User: The target is excinuclease ABC subunit A from Gammaproteobacteria.

Target sequence: MYDAHAAIERGLSEGILDGSVSFYFGDSEHPEVLEKMGPVQSNKKTNAFNKTDAEACEWAFLGAMKALQARAKQAGANAVINIKSNYRNKEVSDNNRFECGAGTLMAGTAIKGTLAKIR

Starting minibinder: DDDFDLSEVGGDSPAAVRAQDRIIDRGEEFVRTPEFRSKKRLTAQDLRDFRRAIERGLQEFLDAEPGASPRVIRDARRFLRAFFRLASHHLFNQ

Folding the sequences together gives this model.
Amino acid sequence: MYDAHAAIERGLSEGILDGSVSFYFGDSEHPEVLEKMGPVQSNKKTNAFNKTDAEACEWAFLGAMKALQARAKQAGANAVINIKSNYRNKEVSDNNRFECGAGTLMAGTAIKGTLAKIR
Amino acid sequence: DDDFDLSEVGGDSPAAVRAQDRIIDRGEEFVRTPEFRSKKRLTAQDLRDFRRAIERGLQEFLDAEPGASPRVIRDARRFLRAFFRLASHHLFNQ
């Protein structure tokens, strides 16, 4: 399990994420939901060469979060709520962390959540 | 150095992801064998053997999911080719 919030902070500072979409993991508190706009998920793989497991997993996770951001913007959502890991079809809900599999050649993560408009 | 996102090549449907996972698993299994790990220099035969290993992963997907669409199968083959190119580049050019 890896720190999701630290990875998101990096994504924002590097411009991978643009801040237009808020992310809420697990059962974390979020503003009132005005409209739920359906499920969303992303599965990302990245090469593991010349990277630590944590670095490769962070890159895979940020790729998944960028995809969720794009899907939210396309739907007119401003948030993704109830985010959880779904790596290899195993749901893991954690308010602060994500699951990732890192090997010699590849790292991968799977993230799912619900698109929403929140106040 | 190349941060190649293979997920863009292989598609994002559940079936596409399952195909990718099988291909990756056979590649990871191959490079973890004591035989492979003990090598000081990789040969062309080693690359062919690696290619066969990941091809086996694709075949296992096809056998397990005979209803997979032509699009999923095409994307899985694209992913296999890209994965092979990435892995061979890094394994041979060390």

All structures and outcomes here are computed predictions, untested by experiment.

The first round makes F4→L, G27→R and A87→S in the binder. What happens?

Expert: A large predicted loss, with no reliable placement on the target. The original residues only graze it: F4 at T46 and N47, G27 at L105, A87 at F49. Such light contacts don't reveal which mutation matters.

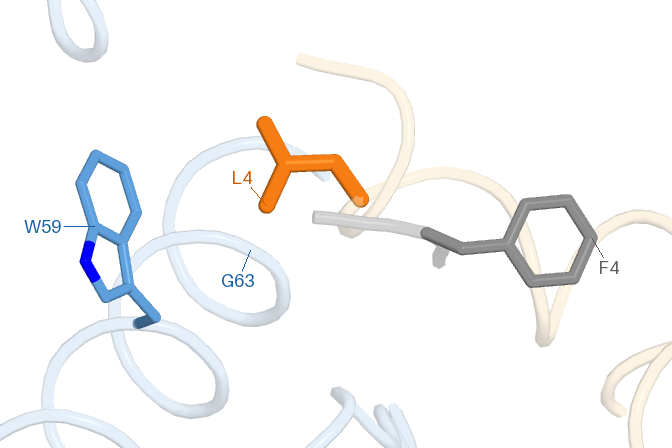
F4→L overlaid on the earlier pose near W59 and G63, with the old side chain gray, the new orange and target residues blue. The close-ups each come from a single predicted structure, whose polar contacts are dashed; only those that persist from model to model count as bonds in the text.

User: What about D21→Q with E28→D?

Expert: The pair is predicted to bind far more weakly. Neutral Q21 gives up salt bridges to the target's K45 and R88. E28 hydrogen-bonds to the target backbone at T104, L105 and M106, while the shorter aspartate misses M106. Either change could be responsible.

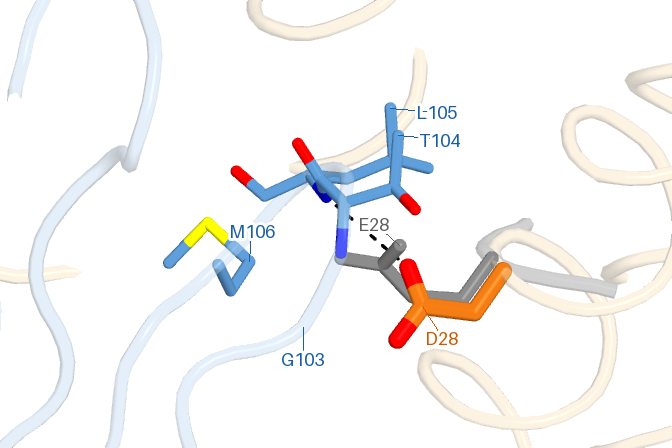
E28→D beside target residues G103 to M106.

User: And D1→Y with F83→D?

Expert: A predicted loss. Binder position 1 makes no lasting contact either way. F83 lies against the target's L105 and M106, and aspartate keeps only M106, probably a poor exchange on this hydrophobic patch.

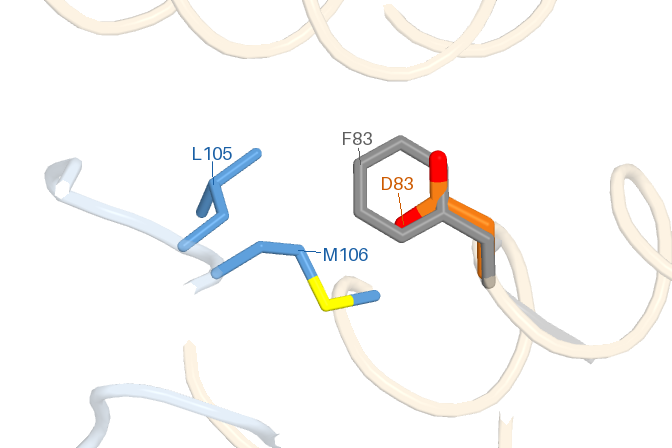
F83→D beside target L105 and M106.

User: How do D1→K and E28→K fare?

Expert: They bring a large predicted loss and no dependable pose. Since D1 has no stable contact, suspicion falls on E28→K: a carboxylate can accept hydrogen bonds from the target's backbone NH groups, and lysine's amine cannot.

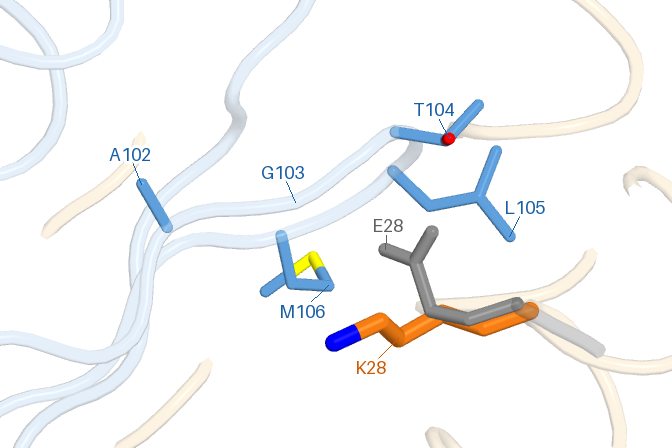
E28→K beside target residues A102 to M106.

User: What do V17→I and D21→Y do?

Expert: This design is predicted to bind more tightly and becomes the baseline. I17 keeps valine's contact with the target's N43 and adds N89. Y21 trades two salt bridges for packing against target K45, Y87 and R88. The binder's P14 backbone also gains a hydrogen bond to N89, and its Q20 one to K45. Broader packing may explain the gain, though the mutations share the credit.

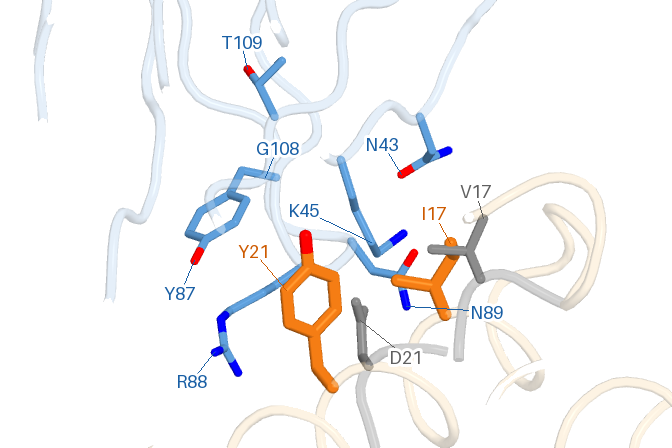
V17→I and D21→Y among target N43, K45, Y87, R88 and N89.

User: What about S7→Q alone?

Expert: Predicted binding is essentially unchanged, so the baseline keeps S7. Serine hydrogen-bonds to the target's N43 backbone, whereas glutamine just brushes N43 and K44. That bond appears dispensable here.

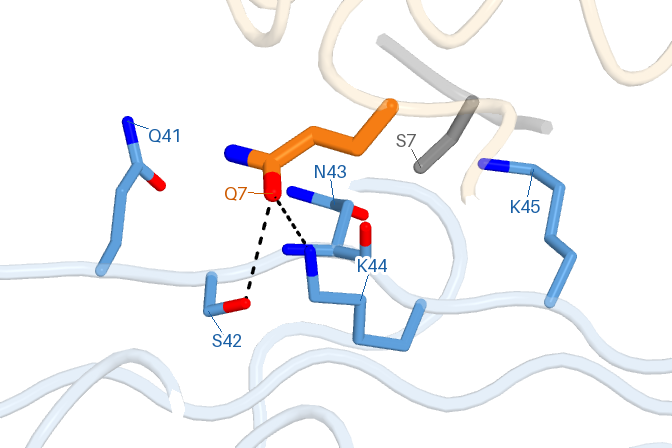
S7→Q beside target N43 and K44.

User: And E28→D with R32→L?

Expert: The predicted loss is large, and the pose becomes uncertain. R32 only skims target residues A102 to T104, while E28 grips the backbone there. Both designs containing D28 fare badly, suggesting that glutamate's reach matters, although neither isolates it.

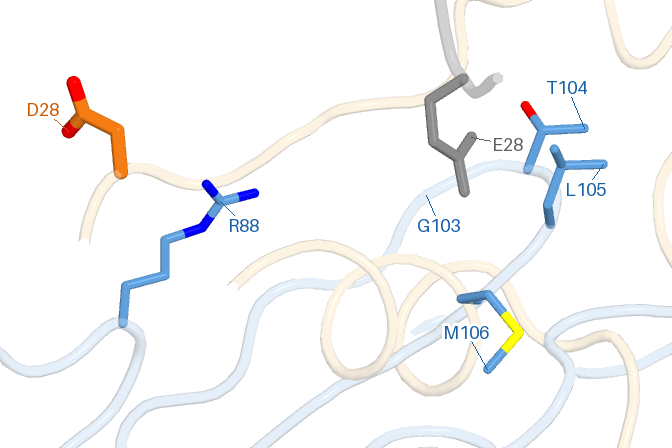
E28→D overlaid on the earlier pose beside target G103 to M106.

User: How does Y21→H compare?

Expert: It is predicted to bind more weakly. Histidine still meets the target's Y87 and R88 but loses K45, and the binder's E8 loses a salt bridge to K44. The larger tyrosine ring seems to span this surface better.

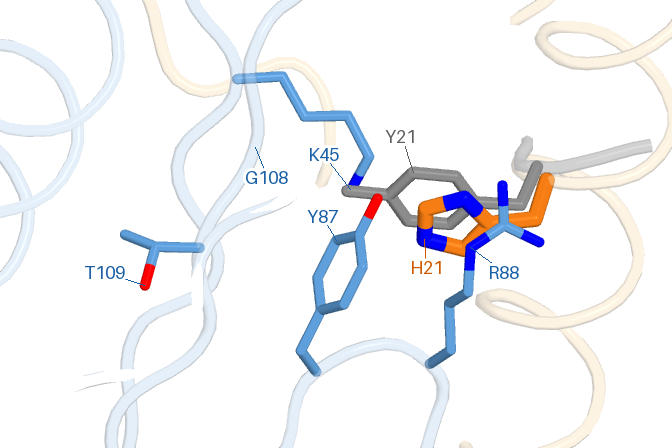
Y21→H beside target K45, Y87 and R88.

User: What comes of Q20→E?

Expert: A predicted gain, and E20 joins the baseline. Glutamine hydrogen-bonds to the target's K45, whereas glutamate forms a salt bridge with it and a hydrogen bond to N43. The side chains are nearly the same size, so the negative charge is the likely advantage. The binder's D3 also picks up contacts with target T46 and W59.

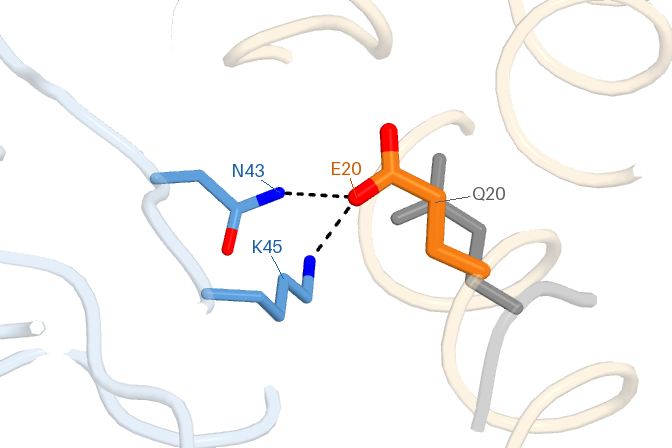
Q20→E beside target N43 and K45.

User: And A87→Y in the binder?

Expert: That gives a predicted loss. Alanine hardly reaches the target's F49, while tyrosine packs against N47, L105 and M106 and hydrogen-bonds to N47 and the L105 backbone. Elsewhere, the binder's D12 loses packing on Q41, and Y21 on K45. The bulky ring may shift the binder, offsetting its local additions.

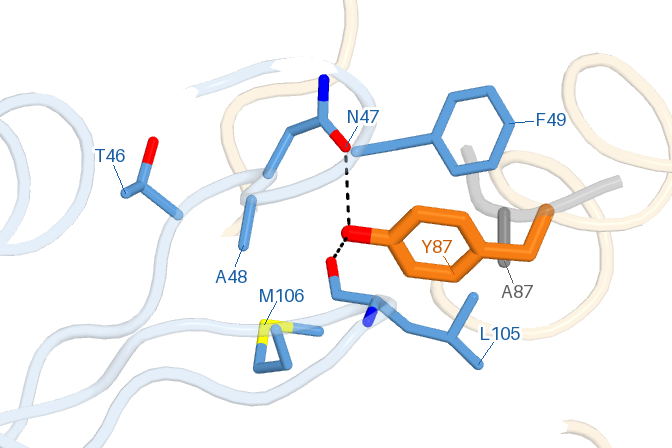
Binder A87→Y among target N47, F49, L105 and M106.

User: What does D25→Q do?

Expert: It is predicted to bind much more weakly. D25 forms a salt bridge with the target's R88, and glutamine holds no lasting contact. The binder's D3 also loses its contacts with T46 and W59. This single mutation suggests that the charge pair is an important anchor.

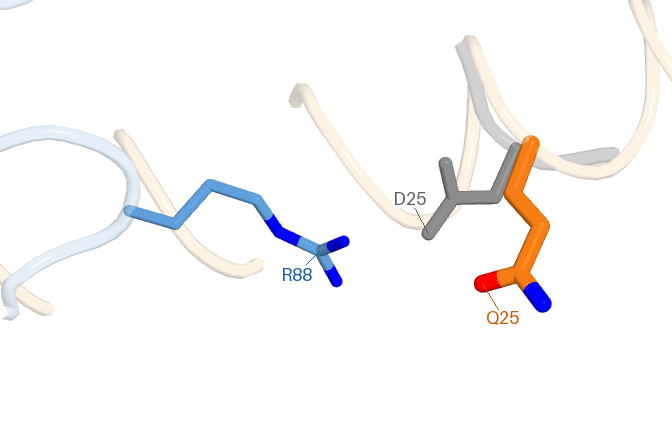
D25→Q beside target R88.

User: What about D12→N with Y21→D?

Expert: A large predicted loss. D12 lies along target residues Q41 to N43, making hydrogen bonds that N12 fails to keep. D21 recovers its salt bridges to K45 and R88 but lacks tyrosine's contact with target Y87. The two effects can't be separated.

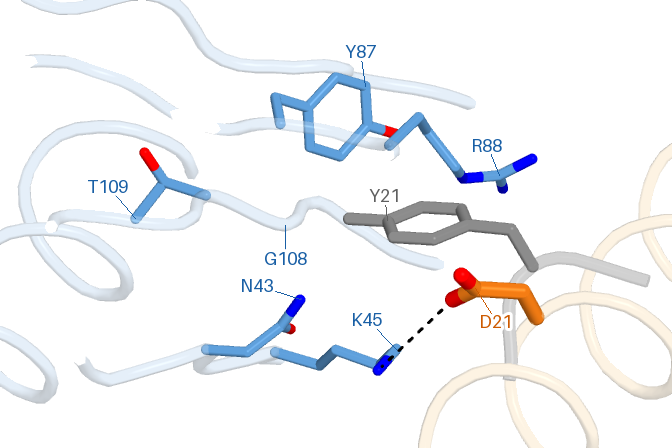
Y21→D beside target K45, Y87 and R88.

User: How do S7→Q, Q45→R and L86→S work together?

Expert: They yield a predicted gain, and all three enter the baseline. Q7 keeps serine's contacts with the target's K44 and adds a hydrogen bond to the W59 backbone. S86 largely withdraws from target N47, where L86 packs, and the binder's D2 and L6 gain contacts there. Binder position 45 has no persistent contact either way. S7→Q alone made no difference on an earlier baseline, so the credit remains unassigned.

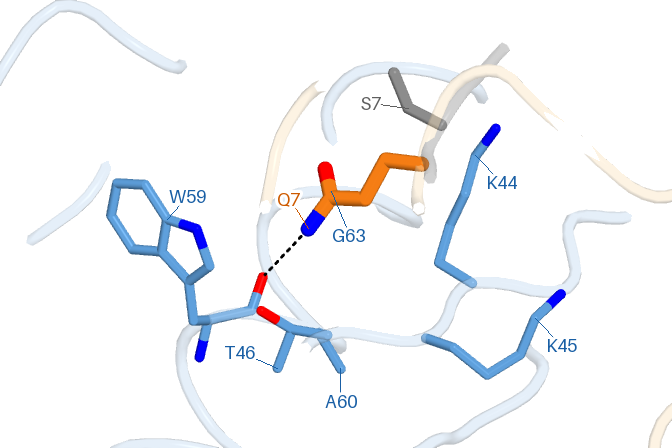
S7→Q beside target K44 and W59.

User: And E20→L with L91→N?

Expert: Together they are predicted to bind more weakly. L20 touches the target's K45 but can form neither the salt bridge nor the hydrogen bond to N43. N91 keeps target L105 but loses F49, plausibly because a short polar side chain suits that ring less than leucine does. Both may contribute.

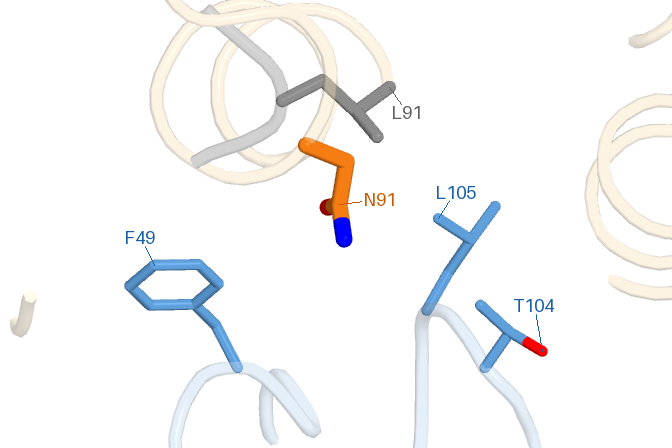
L91→N beside target F49 and L105.

User: What happens with P14→M, D25→L and V31→A?

Expert: A large predicted loss, with no convincing pose. In the baseline, P14's backbone bonds to target N89, D25 pairs with R88, and V31 rests on T104 and L105. Given the D25→Q result, removing that charge could be enough, but the other mutations may add to it.

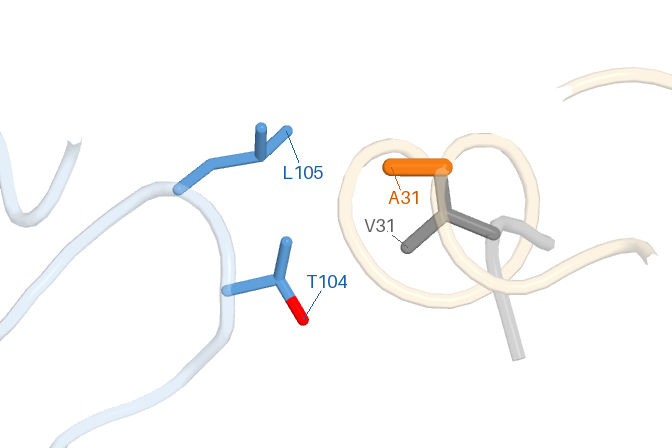
V31→A beside target T104 and L105.

User: What about E20→Q with R45→Q?

Expert: These reversions are predicted to bind far more weakly. Q20 exchanges the salt bridge to target K45 for a hydrogen bond and loses N43, consistent with the earlier preference for glutamate. Binder position 45 still has no stable contact, though an indirect effect is possible.

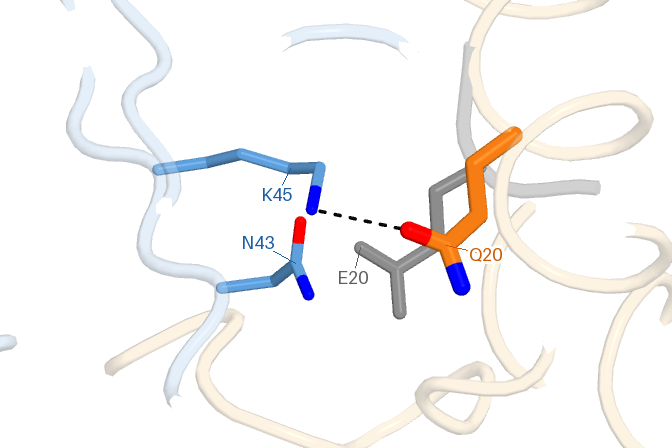
E20→Q beside target N43 and K45.

User: And Y21→Q, I24→L and Q94→L?

Expert: The result is a large predicted loss. Q21 keeps the target's R88 but loses Y87. L24 retains isoleucine's contact with M106 and adds K45, while position 94 loses a faint touch on F49. Removing the ring is a plausible cause, though it isn't isolated.

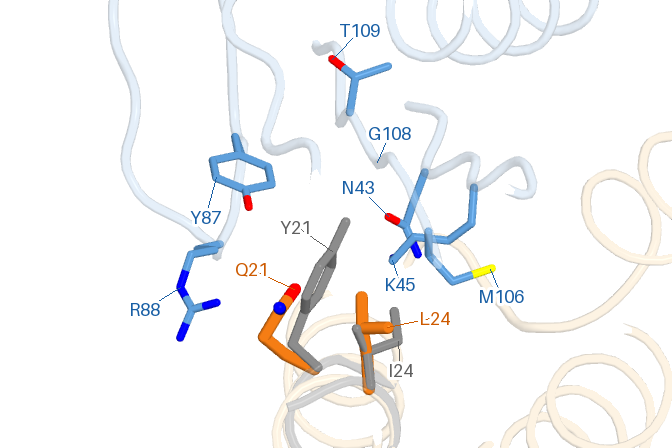
Y21→Q and I24→L among target K45, Y87, R88 and M106.

User: Which design comes out best?

Expert: The one carrying S7→Q, V17→I, Q20→E, D21→Y, Q45→R and L86→S. It has a confidently modelled interface and is predicted to bind far more tightly than the start.

Its sequence: DDDFDLQEVGGDSPAAIRAEYRIIDRGEEFVRTPEFRSKKRLTARDLRDFRRAIERGLQEFLDAEPGASPRVIRDARRFLRAFFRSASHHLFNQ

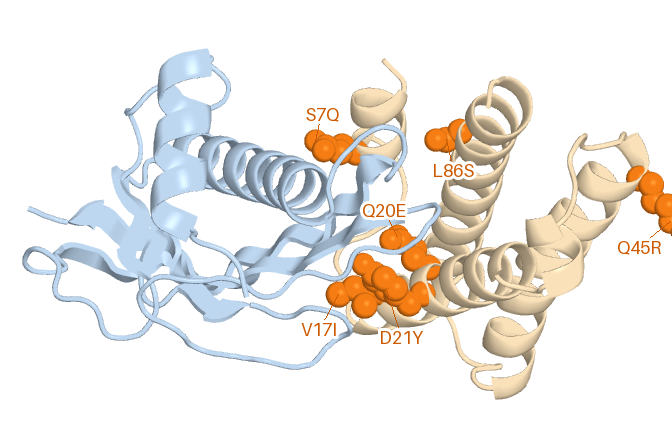
The whole final complex, with the target pale blue, the binder pale orange and the changed side chains as orange spheres.

User: What does this target want from a binder?

Expert: The predictions favor well-placed acids along the binder's second helix: E20 for target K45 and N43, D25 for R88, and E28 for the backbone from T104 to M106. Among these they favor tyrosine at 21, against target Y87 and R88, with I17 nearby reaching N43 and N89. Single mutations support E20, Y21 and D25, while the case for E28 and I17 rests on combinations.

The best model also covers the target's L105, M106 and F49 with hydrophobic side chains from binder I24, V31, F50, F83 and L91. Near the binder's N terminus, D2, D3, Q7 and D12 add polar contacts along target Q41 to N47.

The predictions argue against neutralizing E20 or D25, shortening E28 or reversing its charge, shrinking Y21, and putting a bulky ring at binder position 87. Less directly, they also disfavor polar replacements for F83 and L91.